# Nanobody replacements at an acetyltransferase interface

The target is ribosomal-protein-alanine acetyltransferase from Pseudoramibacter alactolyticus.

Target sequence: MADEVLSLSFFSLRPMTRGDIAQVLTIDRAAGLIPWKETSFLQEIKNPLAHYMVIEHSSEQEQALQMVGFAGEWCVVDEAQIMKVAVLPDWQQRGLGRRLMKVMMDHARLNGCTKMTLEVKQKNHQALKLYRHLGFEIIGKREQYYPDGSNAYLMSVPL

Starting nanobody, numbered sequentially along the chain: QVQLQESGGGLVQAGGSLRLSCAASGSSLGPNNMGWYRQAPGKQREFVAISFFWTNYYAGSVKGRFTISRDNAKNTVYLQMNSLEPEDTAVYYCNVKVGGQPYWGQGTQVTVSA

A model of the two together, with the target as the first chain:
């Protein structure tokens, strides 16, 4: 009963802005992914092909918004590529990653994209499960793609 | 730490050609996404050319005149620019996605005179 006070109906998505970058970095470092440098996020705000969204939680007790996740994509002609999806650990496994991805997929469709691709660590089983649920299929593998030497799967979904 | 260095810009007459280079250090380019963007004074940065895996994309204003390519042995991305027009005058920036993270160069000035 008390757990449902934090239902998905209290979450909202909005475009990422320059003022969000400090909190975005905090989420990125906490999410258990390979974190980006601040300069990469700042440059993405300037990128005309990029579309970045944050997801915020509102609580009546605090009367404040807490940023709990973000996602970003590039949309180029008819192909979209997910750049990053991150959710704070305490907010994971509550459907927020799926919600962020659906917004990214909807935006890509509206901008004329007919497919979406992404790279994901071969051993990131949580992300792989999410992407397969969304209809992504593995179409390739990149050896030693990440800075720590990890391999990546390349996944794709028709939109 | 990944660094990108553009070169090959300069002054050229309309109808001329230039080849821009973007040398990467600190990591191999590999099968990464690569691109070129440009920004003219007083305008927003705009997409010029981008390479996604097997497919190259071009802005409509440069299609047929510009070609993106790379040489993995030299760890370098190129933009061949032919039939240059004064409207191509801008600072050109290269972009490479390495290990999922996008990196940007410092830019090189291209000036096309009438």

All structures and binding changes described here are computed predictions, not measurements.

## The CDR3 and CDR2 contacts

Round 1 modifies the binder through N95R/G99S/P102Y, and its predicted affinity falls sharply. In the template, here the starting design, Asn95 rests on target Trp74, Gly99 grazes target residues 145–147, and Pro102 packs against target Trp36, Ser40, Glu44 and Met83. The larger side chains may crowd this surface, but the variant cannot be placed reliably, so the cause is uncertain.

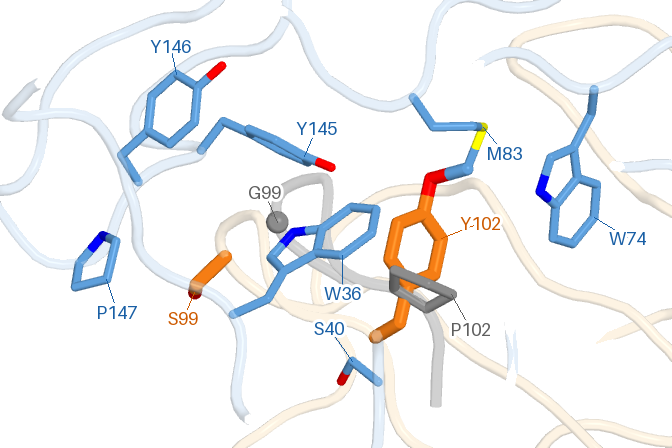
P102Y and G99S near target Trp36, Met83 and Tyr145, with old side chains gray, new ones orange and target residues blue. These views use one predicted model apiece and draw its polar contacts as dashes; the description keeps to bonds found in a majority of the models.

If I50L/G100D is tested, as in round 2, it is expected to come out far behind the template. Leu50 keeps the contact with target Val76. Asp100 trades a backbone hydrogen bond to target Tyr145 for bonds to target Trp36 and a salt bridge with Lys84. These contacts do not explain the loss.

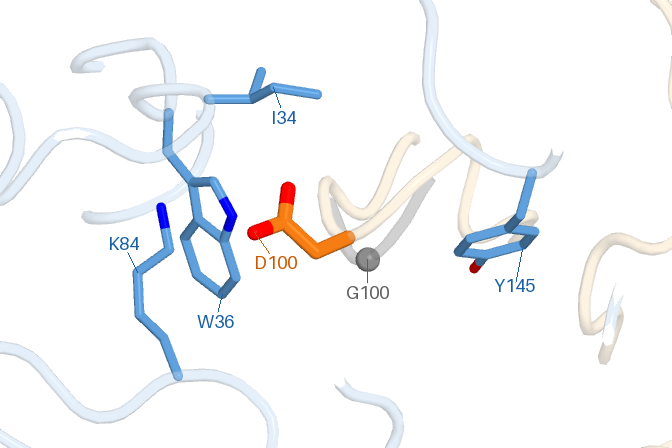
G100D with target Ile34, Trp36, Lys84 and Tyr145.

What F52E/F53L/Y57I/P102Q does in round 3 is greatly reduce predicted binding. Glu52 puts a negative charge beside target Glu79, where phenylalanine had packed, and Ile57 loses tyrosine's hydrogen bonds to target Asp78 and Glu79. Leu53 shifts from target Leu154 to Arg142, while Gln102 leaves target Trp36, Ser40 and Glu44. Both repulsion and lost packing plausibly contribute.

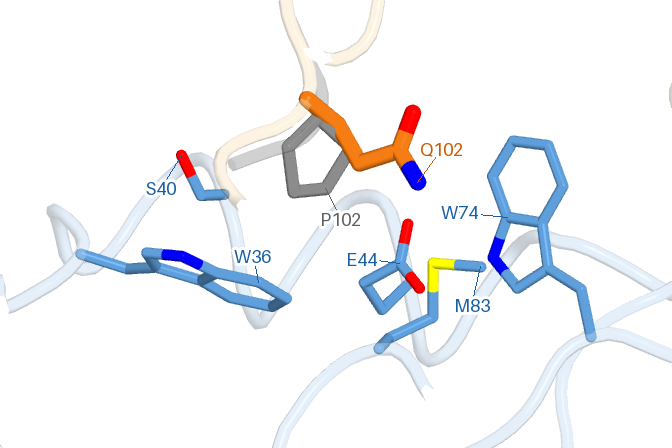
P102Q with target Trp36, Ser40, Glu44, Trp74 and Met83.

Assessed in round 4, N32Y/F53L/Y57S/K97R underperforms the template in the prediction. Tyr32 gains target Tyr145, Leu53 retains target Leu154, and Arg97 preserves lysine's salt bridge with target Glu119. Ser57, however, has no lasting contact, and losing the tyrosine may outweigh the gains.

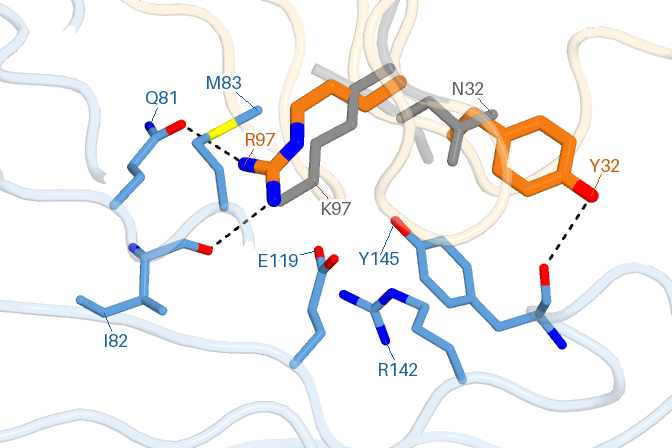
K97R and N32Y with target Gln81, Ile82, Glu119 and Tyr145.

The I50W/Q101R variant of round 5 probably binds the target much worse. Trp50 adds packing on target Trp74. Where Gln101 hydrogen-bonded to the backbone of target Lys37, however, Arg101 brings a like charge near that residue, and binder Pro102 loses its bond to target Ser40. Repulsion may be unsettling this end of CDR3.

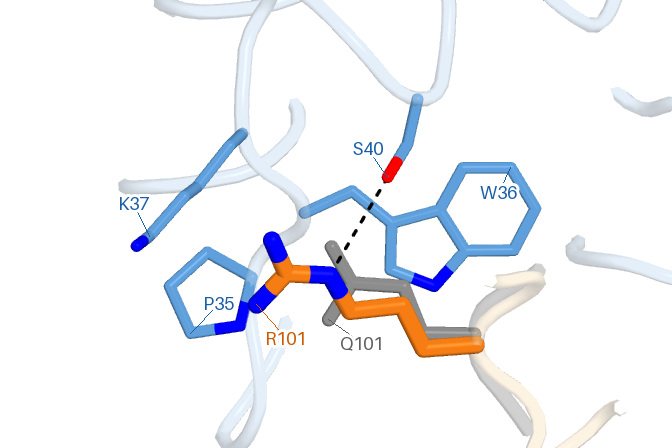
Q101R with target Pro35, Trp36, Lys37 and Ser40.

## The surface around target residues 74–83

According to the model, F53M/Y57N in round 6 likely diminishes binding. Met53 packs on target Leu154 as phenylalanine did, but Asn57 only brushes target Val77. The likelier cost is the missing tyrosine, whose ring covers target Val76 and Val77 while it also bonds to the two neighboring acidic residues.

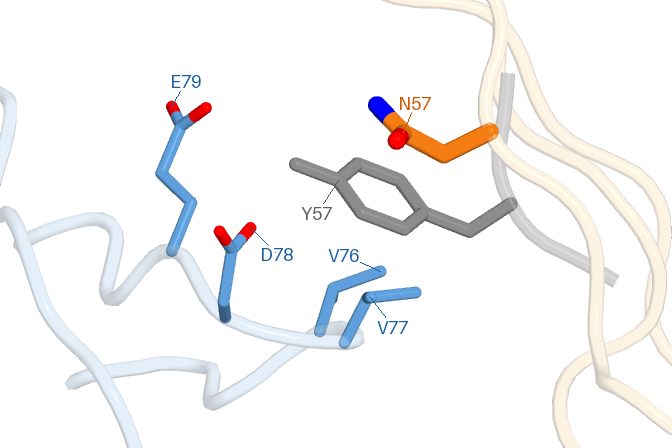
Y57N with target Val76, Val77, Asp78 and Glu79.

Through F52W/Y57G/G99R, round 7 lowers the binder's predicted affinity steeply. Trp52 leaves target Val76, Glu79 and Gln81 for Leu154, and Gly57 gives up nearly all of tyrosine's contacts. Arg99 gains packing on target residues 145–147, but binder Lys97 loses its salt bridge. Uncovering target Val76 at two positions is a plausible cause.

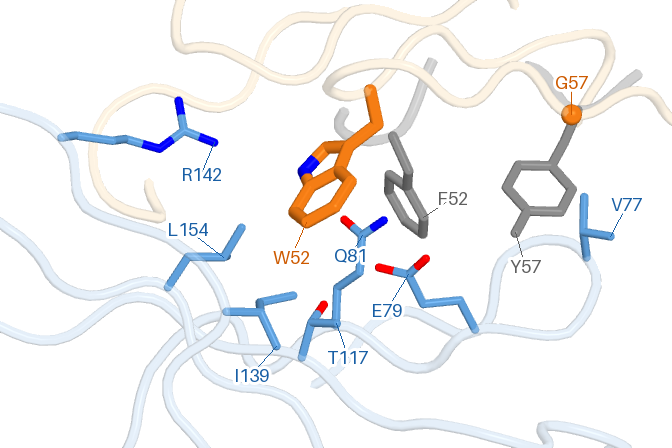
F52W and Y57G with target Val77, Glu79, Gln81 and Leu154.

Tested in round 8, N32Q/N33I/K97F should come out ahead of the template. Ile33 exchanges a hydrogen bond to target Gln81 for packing on it and on Trp74. Phe97 gives up lysine's hydrogen bond and salt bridge to lie against target Trp74, Met83 and Glu119, and Gln32 also reaches target Glu119. The Trp74–Met83 patch appears to suit nonpolar partners, though no single replacement can be credited. This variant becomes the template.

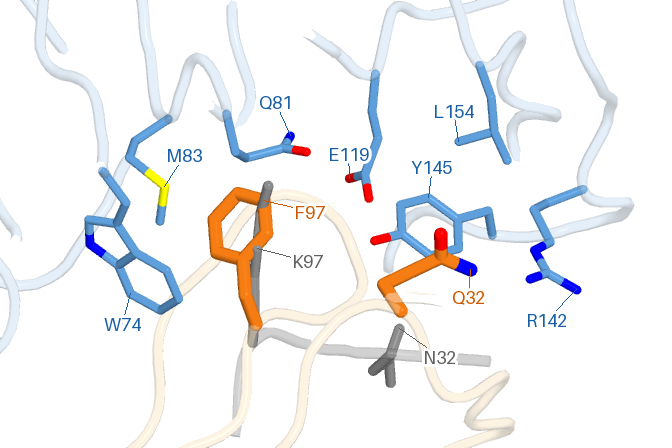
K97F and N32Q with target Trp74, Gln81, Met83 and Glu119.

The effect of F53R/T55R in round 9 is to boost predicted binding. Arg53 keeps phenylalanine's packing on target Leu154 and adds a hydrogen bond to target Gln81 and a salt bridge with Glu119. Arg55 pairs with target Asp78 and Glu79, where threonine made no lasting contact. Long, positive side chains seem to complement these acidic groups, and both are carried forward.

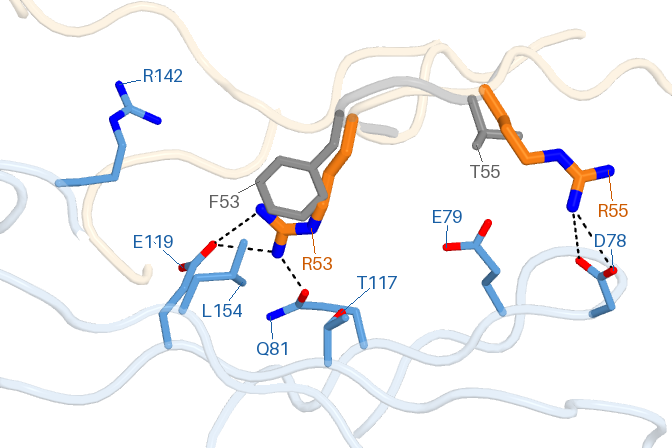
F53R and T55R with target Asp78, Glu79, Gln81, Glu119 and Leu154.

On assessment in round 10, R55K/Y57L/G100S is predicted to underperform the new template by a wide margin. Lys55 pairs with target Glu79 alone, and Leu57 retains only target Val76, so both let go of target Asp78. Ser100 keeps the backbone bond that glycine now makes to target Trp36. The thinner polar network around CDR2 may account for the drop.

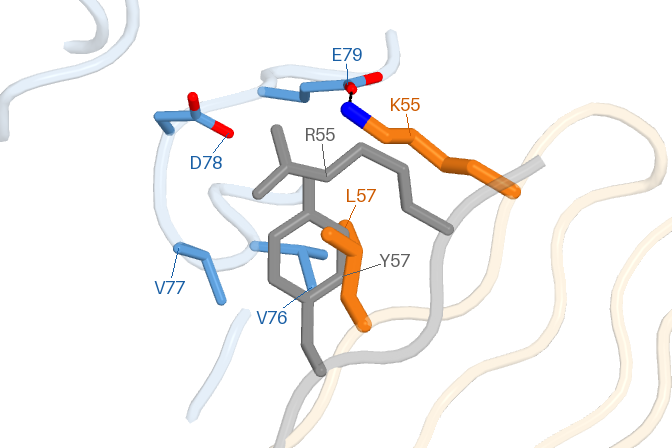
Y57L and R55K with target Val76, Val77, Asp78 and Glu79.

## CDR3 beside target Trp36 and Tyr145

Round 11's G30N/F52L/G99A/P102L variant probably binds the target better. Leu102 keeps proline's packing on target Trp36, Glu44 and Met83, adding Trp74 and a backbone bond to Ser40. Ala99 settles against target Tyr145 and Tyr146. Asn30 loses glycine's bond to target Arg142, and Leu52 still covers target Val76 and Glu79 but not Gln81. Fuller nonpolar packing by CDR3 may drive the gain, and all four replacements enter the template.

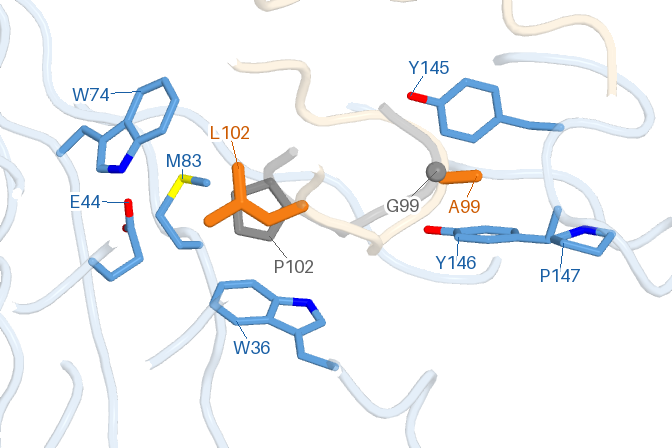
P102L and G99A with target Trp36, Trp74, Met83, Tyr145 and Tyr146.

The model suggests that V98L/G100H/L102R, in round 12, greatly diminishes binding. Leu98 stays on target Tyr145, and His100 adds contacts with target Glu119 and Tyr146. Arg102 forms a salt bridge with target Glu44 but abandons Trp36, Ser40 and Met83, while the binder's framework Tyr37 loses its packing on target residues 47–49. One ion pair seems a poor exchange for so much packing.

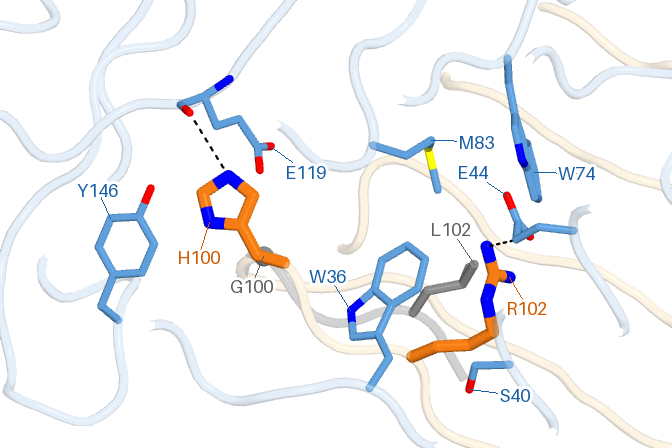
L102R and G100H with target Trp36, Glu44, Trp74, Met83 and Glu119.

Round 13 alters the binder through I33P/V98P/G100R, and its computed affinity falls. Pro33 keeps target Trp74 but loses Gln81, and Pro98 comes away from target Tyr145. Arg100 adds several contacts, including a salt bridge with target Glu119. The prolines may distort their loops, or the arginine may need a backbone shape less favorable than glycine's.

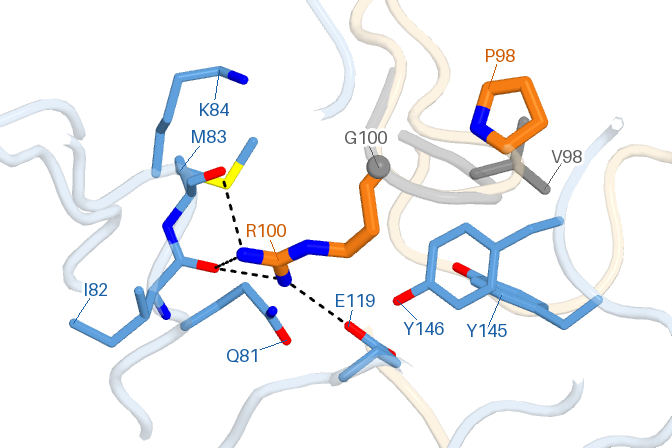
G100R and V98P with target Ile82, Met83, Glu119 and Tyr145.

When R53N/G100Q is tested in round 14, it is expected to trail the template. Asn53 hydrogen-bonds to target Glu79 but forfeits arginine's contacts with Gln81, Glu119 and Leu154. Gln100 gains target Ile34, Glu119 and Tyr146, yet added contacts at this position again bring no net benefit. The shorter, uncharged residue at 53 is a plausible cause.

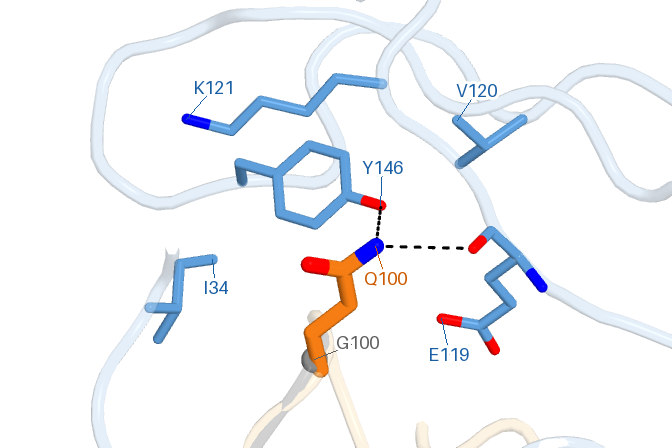
G100Q with target Ile34, Glu119 and Tyr146.

## The valine and tryptophan patches

What Y57R/L102S does in round 15 is sharply reduce modelled binding. Arg57 still packs on target Val76 and Val77 and forms a salt bridge with Asp78, but loses the bond to Glu79. Ser102 makes only a hydrogen bond to target Glu44. Withdrawing leucine from target Trp36, Trp74 and Met83 probably matters, although the two effects cannot be separated.

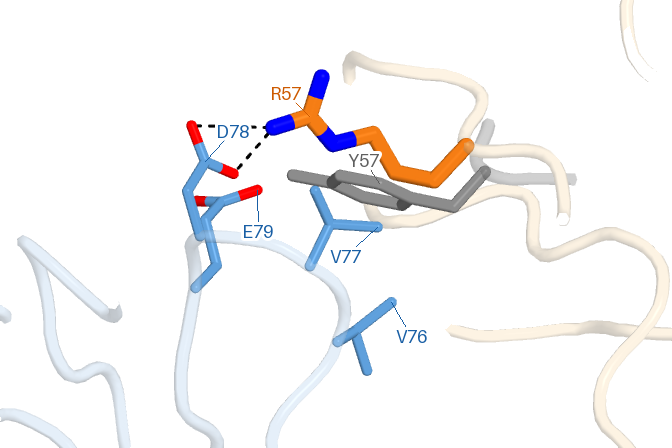
Y57R with target Val76, Val77, Asp78 and Glu79.

Assessed in round 16, I33E/L52G gives a binder predicted to underperform the template. Glu33 keeps target Gln81 but leaves Trp74, and Gly52 has no side chain to cover target Val76 and Glu79. Both remove nonpolar packing, and the new negative charge likely suits this acid-flanked surface poorly.

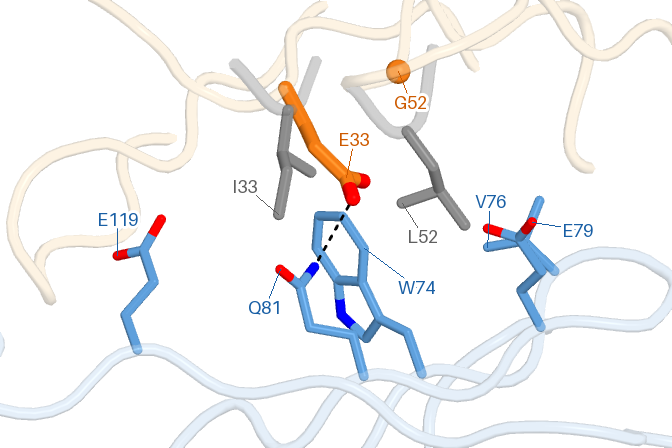
I33E and L52G with target Trp74, Val76, Glu79 and Gln81.

## The whole interface

The best design is the round 11 variant, which also carries the replacements of rounds 8 and 9. It is predicted to bind far better than the starting nanobody, with a confidently modelled interface.

Final sequence: QVQLQESGGGLVQAGGSLRLSCAASGSSLNPQIMGWYRQAPGKQREFVAISLRWRNYYAGSVKGRFTISRDNAKNTVYLQMNSLEPEDTAVYYCNVFVAGQLYWGQGTQVTVSA

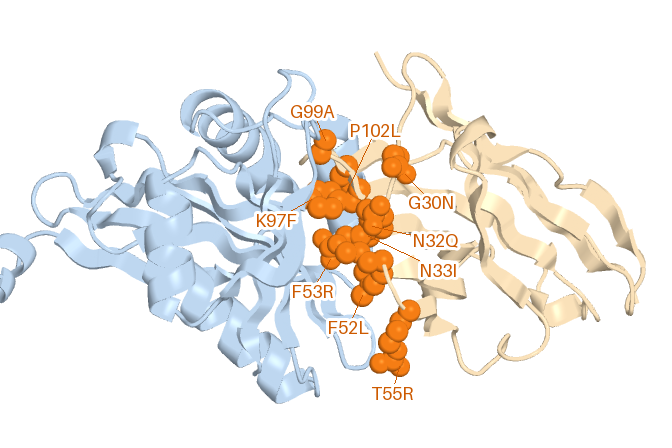
The final complex, with the target pale blue, the binder pale orange and side chains that differ from the start as orange spheres.

The predictions favor nonpolar cover for target Trp36, Trp74 and Met83, supplied by binder Ile33, Phe97 and Leu102. Binder Ile50 and Leu52 cover target Val76, Val98 and the small Ala99 meet target Tyr145, and framework Tyr37 lies on target residues 47–49. Positive charge is favored where it meets an acidic partner: binder Arg53 at target Glu119, and Arg55 at target Asp78.

Binder Tyr57, which both packs and hydrogen-bonds, and the flexible Gly100 appear worth keeping, since every variant replacing either is predicted to bind worse. The predictions also argue against acidic residues at binder positions 33 and 52, arginine at 101 beside target Lys37, and polar or bulky aromatic residues at 102. Because replacements always come in groups, each of these preferences remains an inference.